The starting design was a 90-residue helical minibinder set against a bacterial VapC family toxin from a type II toxin-antitoxin system. All structures and binding outcomes described here were predicted by computation, not measured.

Target sequence: MMLFDTCALLWVTLDPDSLTEEERNIALSDFEAGEAAVSSISFWEVGAKIKKNRIDIGMPLEEYIHKIHLFGGFEIIPVDEMIWMENIRLNWDHRDPADRTIVATAGLRGIPILTKDMTIRAYYPNQGWL

Starting design: SMKKRRARALLMLFYYNPRTLRSKYAEDDLKELIEIMKELGYKKEAKQLEKVLEKVEAGDVDTAIELLEAILDDLKEVIIDVVKKIKAEQ

Modelled complex:
């Protein structure tokens, strides 16, 4: 099981050319196995980026979330009070709430993060991409 | 079971965004999806996708996208059926 960060989710679902063949095969293999996970905070992050005109996903956010549910290949992990407490407790001076939530979620589950973000990779070495 | 999960993944790529037909992965993915759909018994939908593939192979990706968009409801029904069958195997 691997936790997809927000960019990894967007690349595999909407923009596959941003991935090498190897990166794409790794991401799809987890989805095929039913081993792909995403934090619900990633949907907030997508919505915030759309609102700030930083991305265009070509559909309403509600439709995108519905499509994620339709396929049954992603586990959507809600952000509960245990994840918020772990977020606060991280000995990490990176202040991005979404990145901290993703790391906290992966840490509590003991699973790799699928990410290219060098700030996350430097702090959380258990990674899905080499 | 492996073929159903592979079909689900490939259907996801085209159903999320038909414009993925522009990607460097599209032709091979579409060929594989068509073969799996024939094997799983989705012959009508496989034929529809063969017409999409013909346009991709001809370099007429804009027409390919239009054809794919016209069959999204049929593909949605295939996705629902495939997901149900995967769950029944668990």
């Amino acid at each position: 099981m691997m936790l997809f960060d927000t960019c990894a989710l967007l690349w595999v679902t909407l923009d596959p050319d941003s991935l090498t063949e190897e990166e794409r095969n790794i991401a799809l293999s987890d989805f095929e196995a039913g081993e792909a996970a995403v934090s619900s905070i990633s949907f907030w992050e997508v919505g915030a980026k759309i609102k700030k005109n930083r991305i265009d996903i070509g559909m309403p956010l509600e439709e995108y979330i519905h499509k994620i549910h339709l396929f049954g290949g992603f586990e959507i992990i809600p952000v509960d009070e245990m994840i918020w407490m772990e977020n606060i407790r991280l000995n990490w001076d990176h202040r991005d709430p979404a990145d901290r939530t993703i790391v906290a979620t992966a840490g509590l589950r003991g699973i790799p993060i699928l990410t290219k973000d060098m700030t996350i990779r430097a702090y959380y070495p258990n990674q899905g991409w080499l | 079971s492996m073929k159903k999960r592979r079909a689900r993944a490939l259907l996801m790529l085209f159903y999320y965004n038909p414009r993925t037909l522009r990607s460097k992965y599209a032709e091979d993915d579409l060929k594989e999806l068509i073969e799996i759909m024939k094997e799983l018994g989705y012959k009508k939908e496989a034929k529809q996708l063969e017409k999409v593939l013909e346009k991709v192979e001809a370099g007429d990706v804009d027409t390919a996208i239009e054809l794919l968009e016209a069959i999204l409801d049929d593909l949605k029904e295939v996705i629902i059926d495939v997901v149900k069958k995967i769950k029944a195997e668990q």

The binder's first helix laid Ala9, Met12, Leu13, Tyr15 and Tyr16 across a largely hydrophobic target surface that included Leu28, Phe31, Leu70 and Phe71. Ile79 and Val83, on its fifth helix, also met target Phe71. Binder Thr20 and Tyr25 rested on target Pro16, while binder Arg6 and Asp29 formed salt bridges with target Glu32 and Arg24, respectively.

## Step 1: Leu13 to Glu, Tyr15 to Gln

In the first helix, Leu13 had touched target Leu28, and Tyr15 had covered target Lys67, Leu70 and Phe71. The pair of mutations was computed to be strongly unfavorable, and no reliable pose emerged. Polar side chains probably suited this greasy surface poorly, though neither mutation was tested alone.

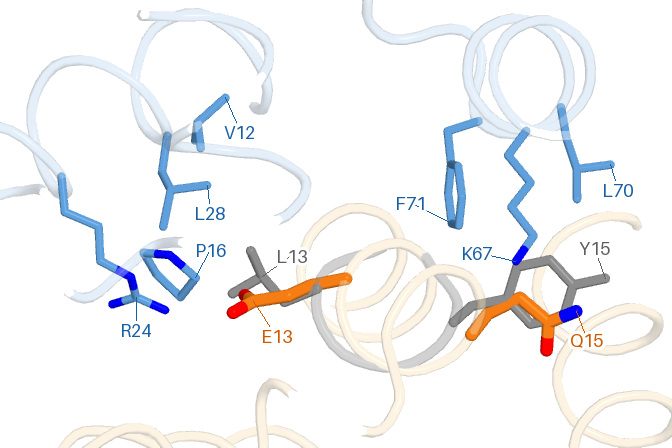
Leu13 to Glu and Tyr15 to Gln laid onto the earlier pose, with old side chains gray, new ones orange and target residues, including Leu28, Lys67 and Phe71, blue. Here and below, any dashes link polar atoms that lie close in one sampled model; the text follows the consensus of the predictions, so the two can differ.

## Step 2: Ile79 to Val

Ile79 had rested against target Leu70 and Phe71. Valine came out ahead in the prediction, and this variant became the working design. It kept both contacts, while binder Leu11 gained packing against target Phe71 and binder Arg8 a hydrogen bond to that residue's backbone. The smaller side chain may have let the first helix settle closer.

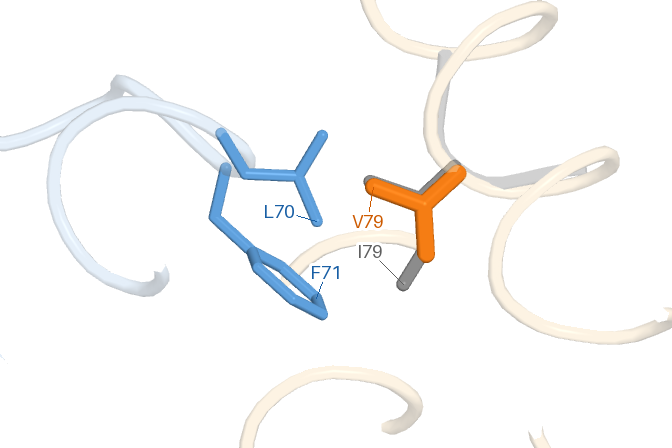
Ile79 to Val beside target Leu70 and Phe71.

## Step 3: Thr20 to Asn

Thr20, in the second helix, had leaned on target Pro16. The variant fell far behind in the prediction and could not be placed with confidence. The contacts did not explain so large an effect.

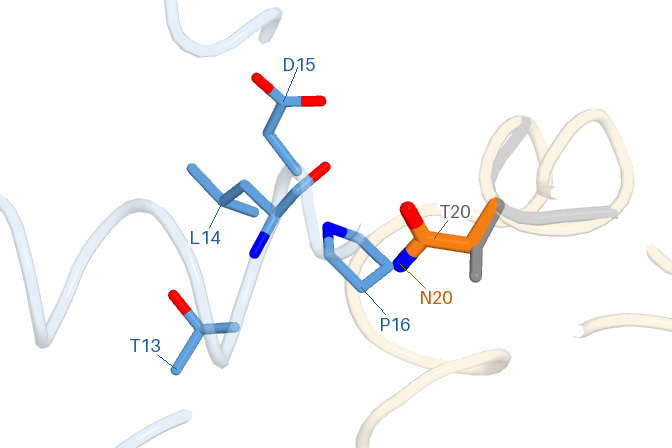
Thr20 to Asn on the earlier pose, near target Leu14 and Pro16.

## Step 4: Met2 to Arg, Tyr16 to Asn, Tyr25 to Asp

Met2 had made no lasting contact, whereas Tyr16 had lain among target Thr13, Leu14, Tyr64, Lys67, Ile68 and Phe71. Tyr25, in the third helix, had met target Pro16, Glu21 and Arg24. The combination was computed to be highly unfavorable, leaving the pose uncertain. Replacing both tyrosines with short polar residues likely removed too much packing.

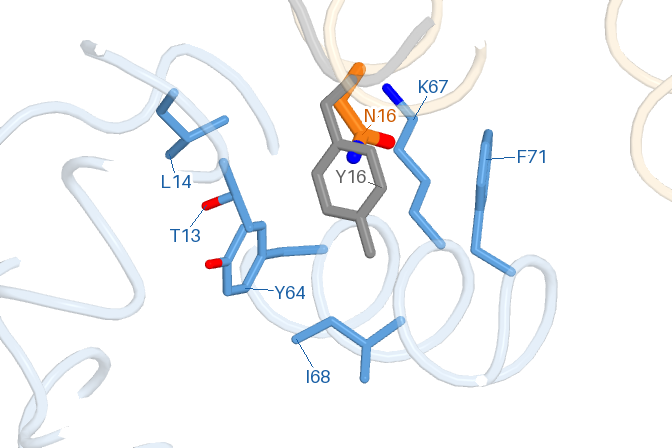
Tyr16 to Asn on the earlier pose, among target Thr13, Tyr64 and Lys67.

## Step 5: Arg5 to Gly, Tyr16 to His, Tyr25 to Leu

The same tyrosines changed along with first-helix Arg5, which had hydrogen-bonded to the backbone of target Glu32. The prediction came out about level, and the working design was retained. His16 touched target Thr13, Lys67 and Phe71, Leu25 met target Glu21 and Arg24, and Gly5 only grazed target Glu32. A new contact between binder Leu13 and target Pro16 may have offset some losses.

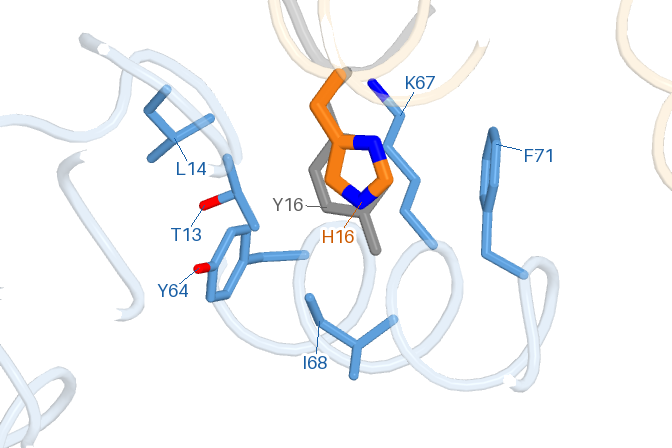
Tyr16 to His among target Thr13, Lys67 and Phe71.

## Step 6: Val79 to Met

Val79 had sat against target Leu70 and Phe71. Methionine was computed to be very unfavorable and gave no dependable pose. Together with valine's advantage over isoleucine, this suggested limited room at the position.

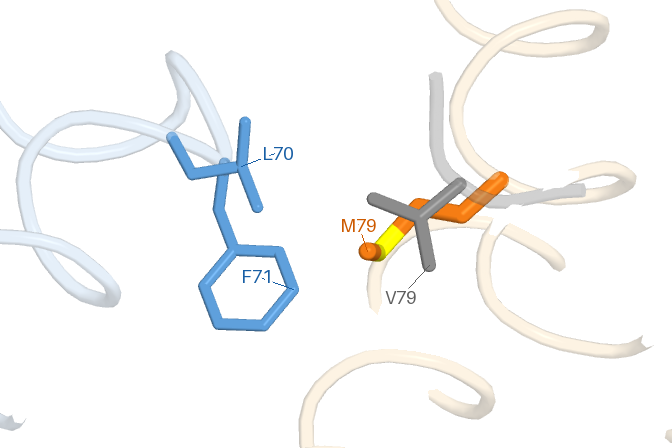
Val79 to Met beside target Leu70 and Phe71.

## Step 7: Ser23 to Asp

Ser23, in a binder loop, had hydrogen-bonded to target Asp17. The prediction put the variant far behind, with no clear placement. Repulsion between neighboring carboxylates was a plausible cause.

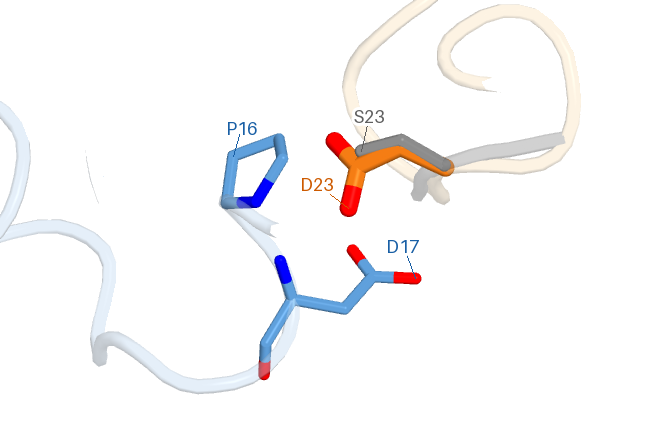
Ser23 to Asp on the earlier pose, near target Pro16 and Asp17.

## Step 8: Met12 to Phe

Met12 had nestled against target Phe31 and Phe71. This mutation was computed to be strongly unfavorable. The ring additionally reached target Thr13 and Phe74, but binder Leu11 lost its packing and binder Arg8 its hydrogen bond at target Phe71. The rigid ring may have displaced its neighbors where flexible methionine had fitted.

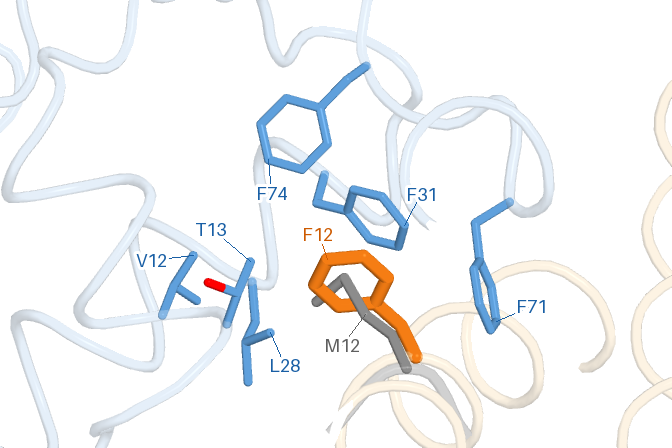
Met12 to Phe among target Phe31, Phe71 and Phe74.

## Step 9: Ala9 to Ile, Leu13 to Val, Tyr15 to Glu

Ala9 had touched target Phe31 and Glu32, Leu13 target Leu28, and Tyr15 target Lys67, Leu70 and Phe71. Together the mutations came out far behind in the prediction. Ile9 reached target Leu28 as Val13 lost it, and Glu15 formed a salt bridge with target Lys67 but left target Leu70. The charge pair apparently could not compensate for the disturbed packing.

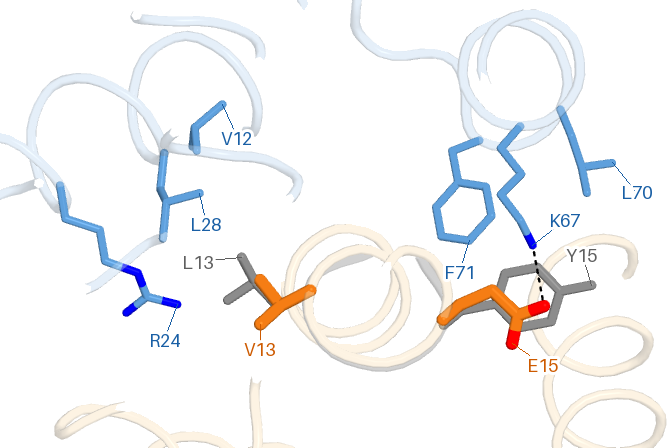
Tyr15 to Glu and Leu13 to Val near target Leu28, Lys67 and Leu70.

## Step 10: Tyr16 to His

Besides its broad packing, Tyr16 had hydrogen-bonded to the backbone of target Lys67 and Ile68. Histidine alone was computed to be highly unfavorable, and no trustworthy pose resulted. Since it had been tolerated in step 5, its effect seemed to depend on the accompanying mutations.

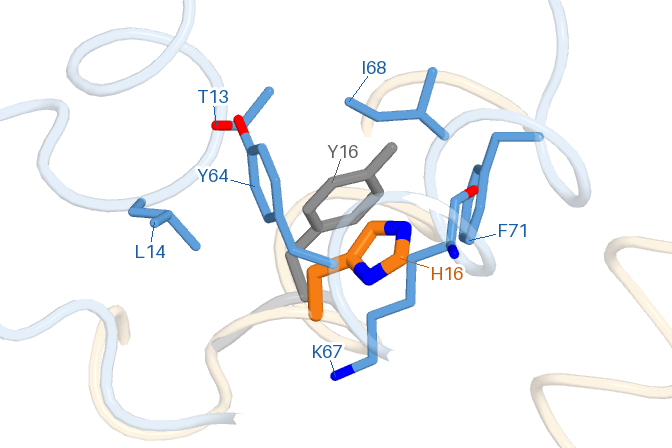
Tyr16 to His on the earlier pose, near target Lys67, Ile68 and Phe71.

## Step 11: Arg6 to His, Tyr16 to Glu, Lys24 to Arg

Arg6 had paired with target Glu32, Tyr16 had lain between target Thr13 and Lys67, and the backbone of loop residue Lys24 had bonded to target Asp17. The variant trailed far behind in the prediction and lacked a convincing pose. A carboxylate in a largely nonpolar site and the loss of the arginine's salt bridge could both have contributed.

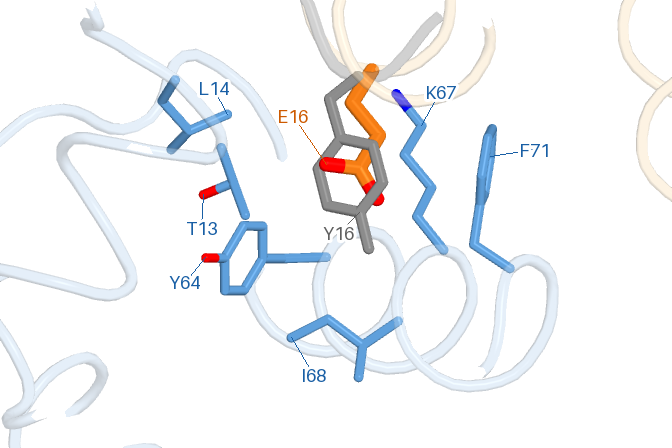
Tyr16 to Glu on the earlier pose, among target Leu14, Tyr64 and Ile68.

## Step 12: Arg6 to Gln, Met12 to Phe, Tyr15 to Trp

Arg6 had engaged target Glu32, while Met12 and Tyr15 had shared target Phe71. The computed effect was very unfavorable. Trp15 kept the tyrosine's packing partners, but Gln6 gave up the salt bridge, and binder Arg8 again lost its bond to target Phe71. Given step 8, Phe12 might alone have explained the result, so tryptophan could not be judged.

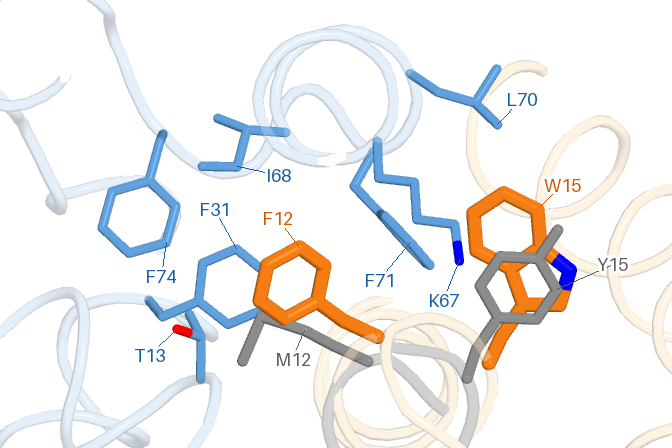
Met12 to Phe and Tyr15 to Trp near target Phe31, Leu70 and Phe71.

## Step 13: Ala9 to Ser, Leu11 to Lys, Arg22 to Lys

Ala9 had met target Phe31 and Glu32, Leu11 had touched target Phe71, and second-helix Arg22 had only brushed target Asp17. In the prediction this set finished far behind, without a well-defined pose. Placing a hydroxyl and a charge beside the target's aromatic rings was probably costly.

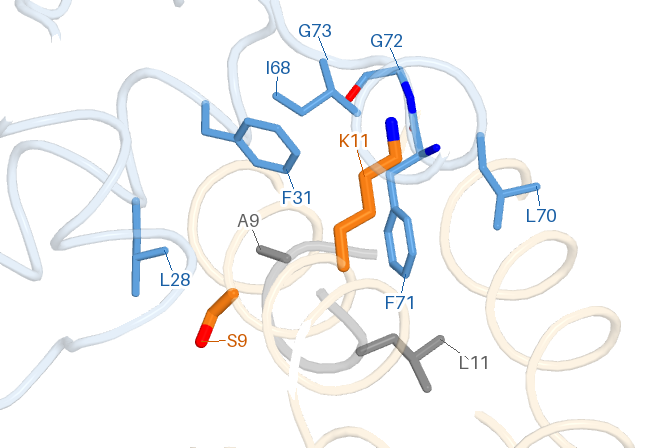
Ala9 to Ser and Leu11 to Lys on the earlier pose, near target Phe31 and Phe71.

## Step 14: Leu13 to Ile, Lys76 to Glu, Glu77 to Pro

Leu13 had contacted target Leu28. In the fifth helix, Lys76 had lain against target Leu70, and Glu77 had no consistent target partner. The set was computed to be favorable, and all three mutations entered the working design. Ile13 kept the leucine's contact, Glu76 scarcely reached target Leu70, and Pro77 stayed off the interface. Binder Tyr25 gained a hydrogen bond to the backbone of target Thr20, while binder Ser23 lost its bond to target Asp17. These shifts did not clearly explain the gain, particularly as proline usually strains a helix.

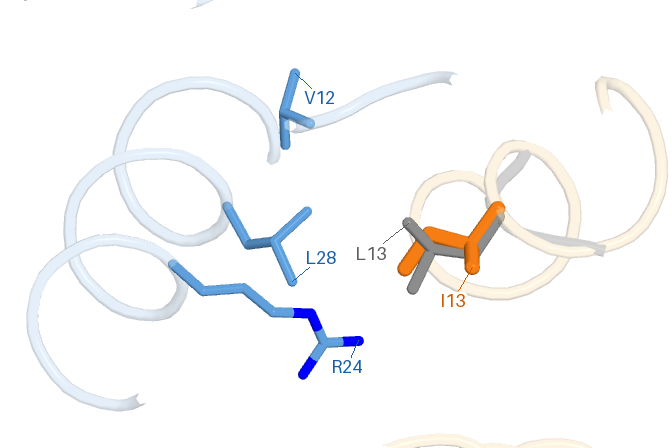
Leu13 to Ile near target Val12, Arg24 and Leu28.

## Step 15: Tyr16 to Ile, Thr20 to Asn

Tyr16 had spanned the target surface between Leu14 and Phe71, and Thr20 had rested on target Pro16. The pair came out ahead in the prediction and was carried forward. Ile16 still touched target Thr13, Tyr64 and Lys67. Asn20 hydrogen-bonded to the backbone of target Thr13 and met target Leu14 and Pro16, and binder Met12 now reached target Phe74. Because Asn20 alone had fared badly in step 3, the smaller hydrophobic residue at position 16 may have let it approach, although the mutations from step 14 were also present.

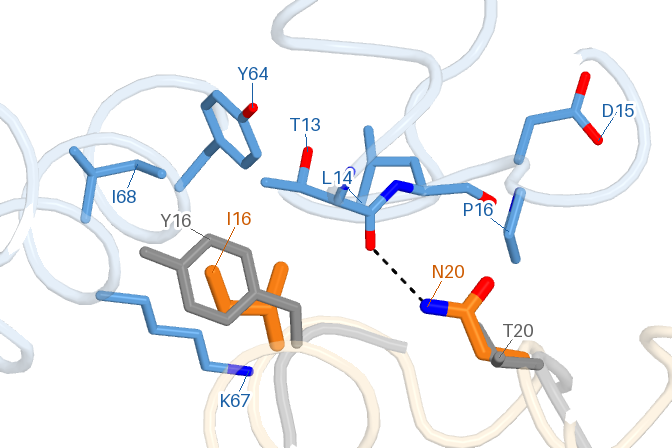
Tyr16 to Ile and Thr20 to Asn near target Thr13, Pro16 and Tyr64.

## Step 16: Asn20 to Gln, Lys24 to Glu, Ile80 to Phe

Asn20 had bonded to target Thr13, Lys24 had lain against target Asp17, and fifth-helix Ile80 had skimmed target Leu70. These mutations were computed to be unfavorable and were not kept. Gln20 preserved the asparagine's contacts and Phe80 settled on target Leu70, but Glu24 brought a negative charge close to target Asp17. That repulsion, along with lost packing between binder Leu11 and target Phe71, may have accounted for the decline.

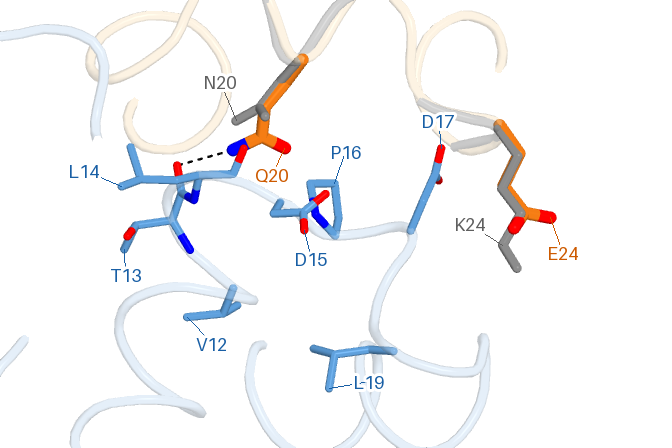
Asn20 to Gln and Lys24 to Glu near target Thr13, Pro16 and Asp17.

## The resulting design

The best design came from step 15 and stood far ahead of the start in the prediction, with a confidently modelled interface. It carried Leu13 to Ile, Tyr16 to Ile, Thr20 to Asn, Lys76 to Glu, Glu77 to Pro and Ile79 to Val.

Final design: SMKKRRARALLMIFYINPRNLRSKYAEDDLKELIEIMKELGYKKEAKQLEKVLEKVEAGDVDTAIELLEAILDDLEPVVIDVVKKIKAEQ

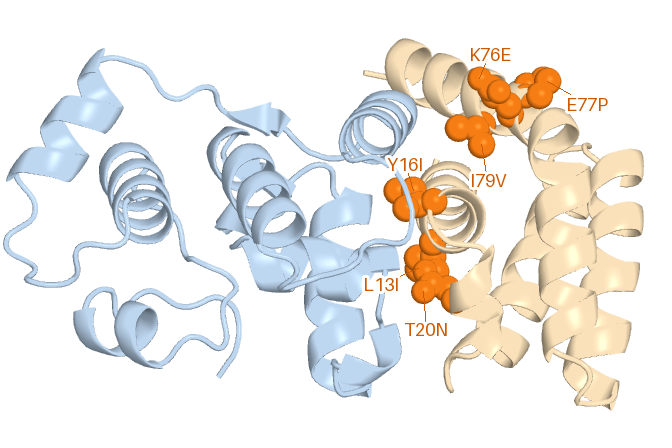
The final complex, with the target pale blue, the binder pale orange and side chains that differ from the start as orange spheres.

The predictions favored a closely fitted hydrophobic face over target Leu28, Phe31, Leu70 and Phe71. On the binder this meant Ala9, Leu11, flexible Met12, leucine or isoleucine at 13, Tyr15, and compact valines at 79 and 83. Binder positions 16 and 20 appeared coupled, with hydrophobic Ile16 and hydrogen-bonding Asn20 favored together. Around this core, the best design kept Arg5 and Arg6 at target Glu32, Arg8 at target Phe71, and Tyr25 and Asp29 at target Arg24.

The predictions disfavored a rigid ring at binder position 12 and a longer chain at 79. They also went against variants that put acidic or small polar residues on the hydrophobic face, or negative charge at binder positions 23 and 24 near target Asp17, although most of those mutations were tested only in combination.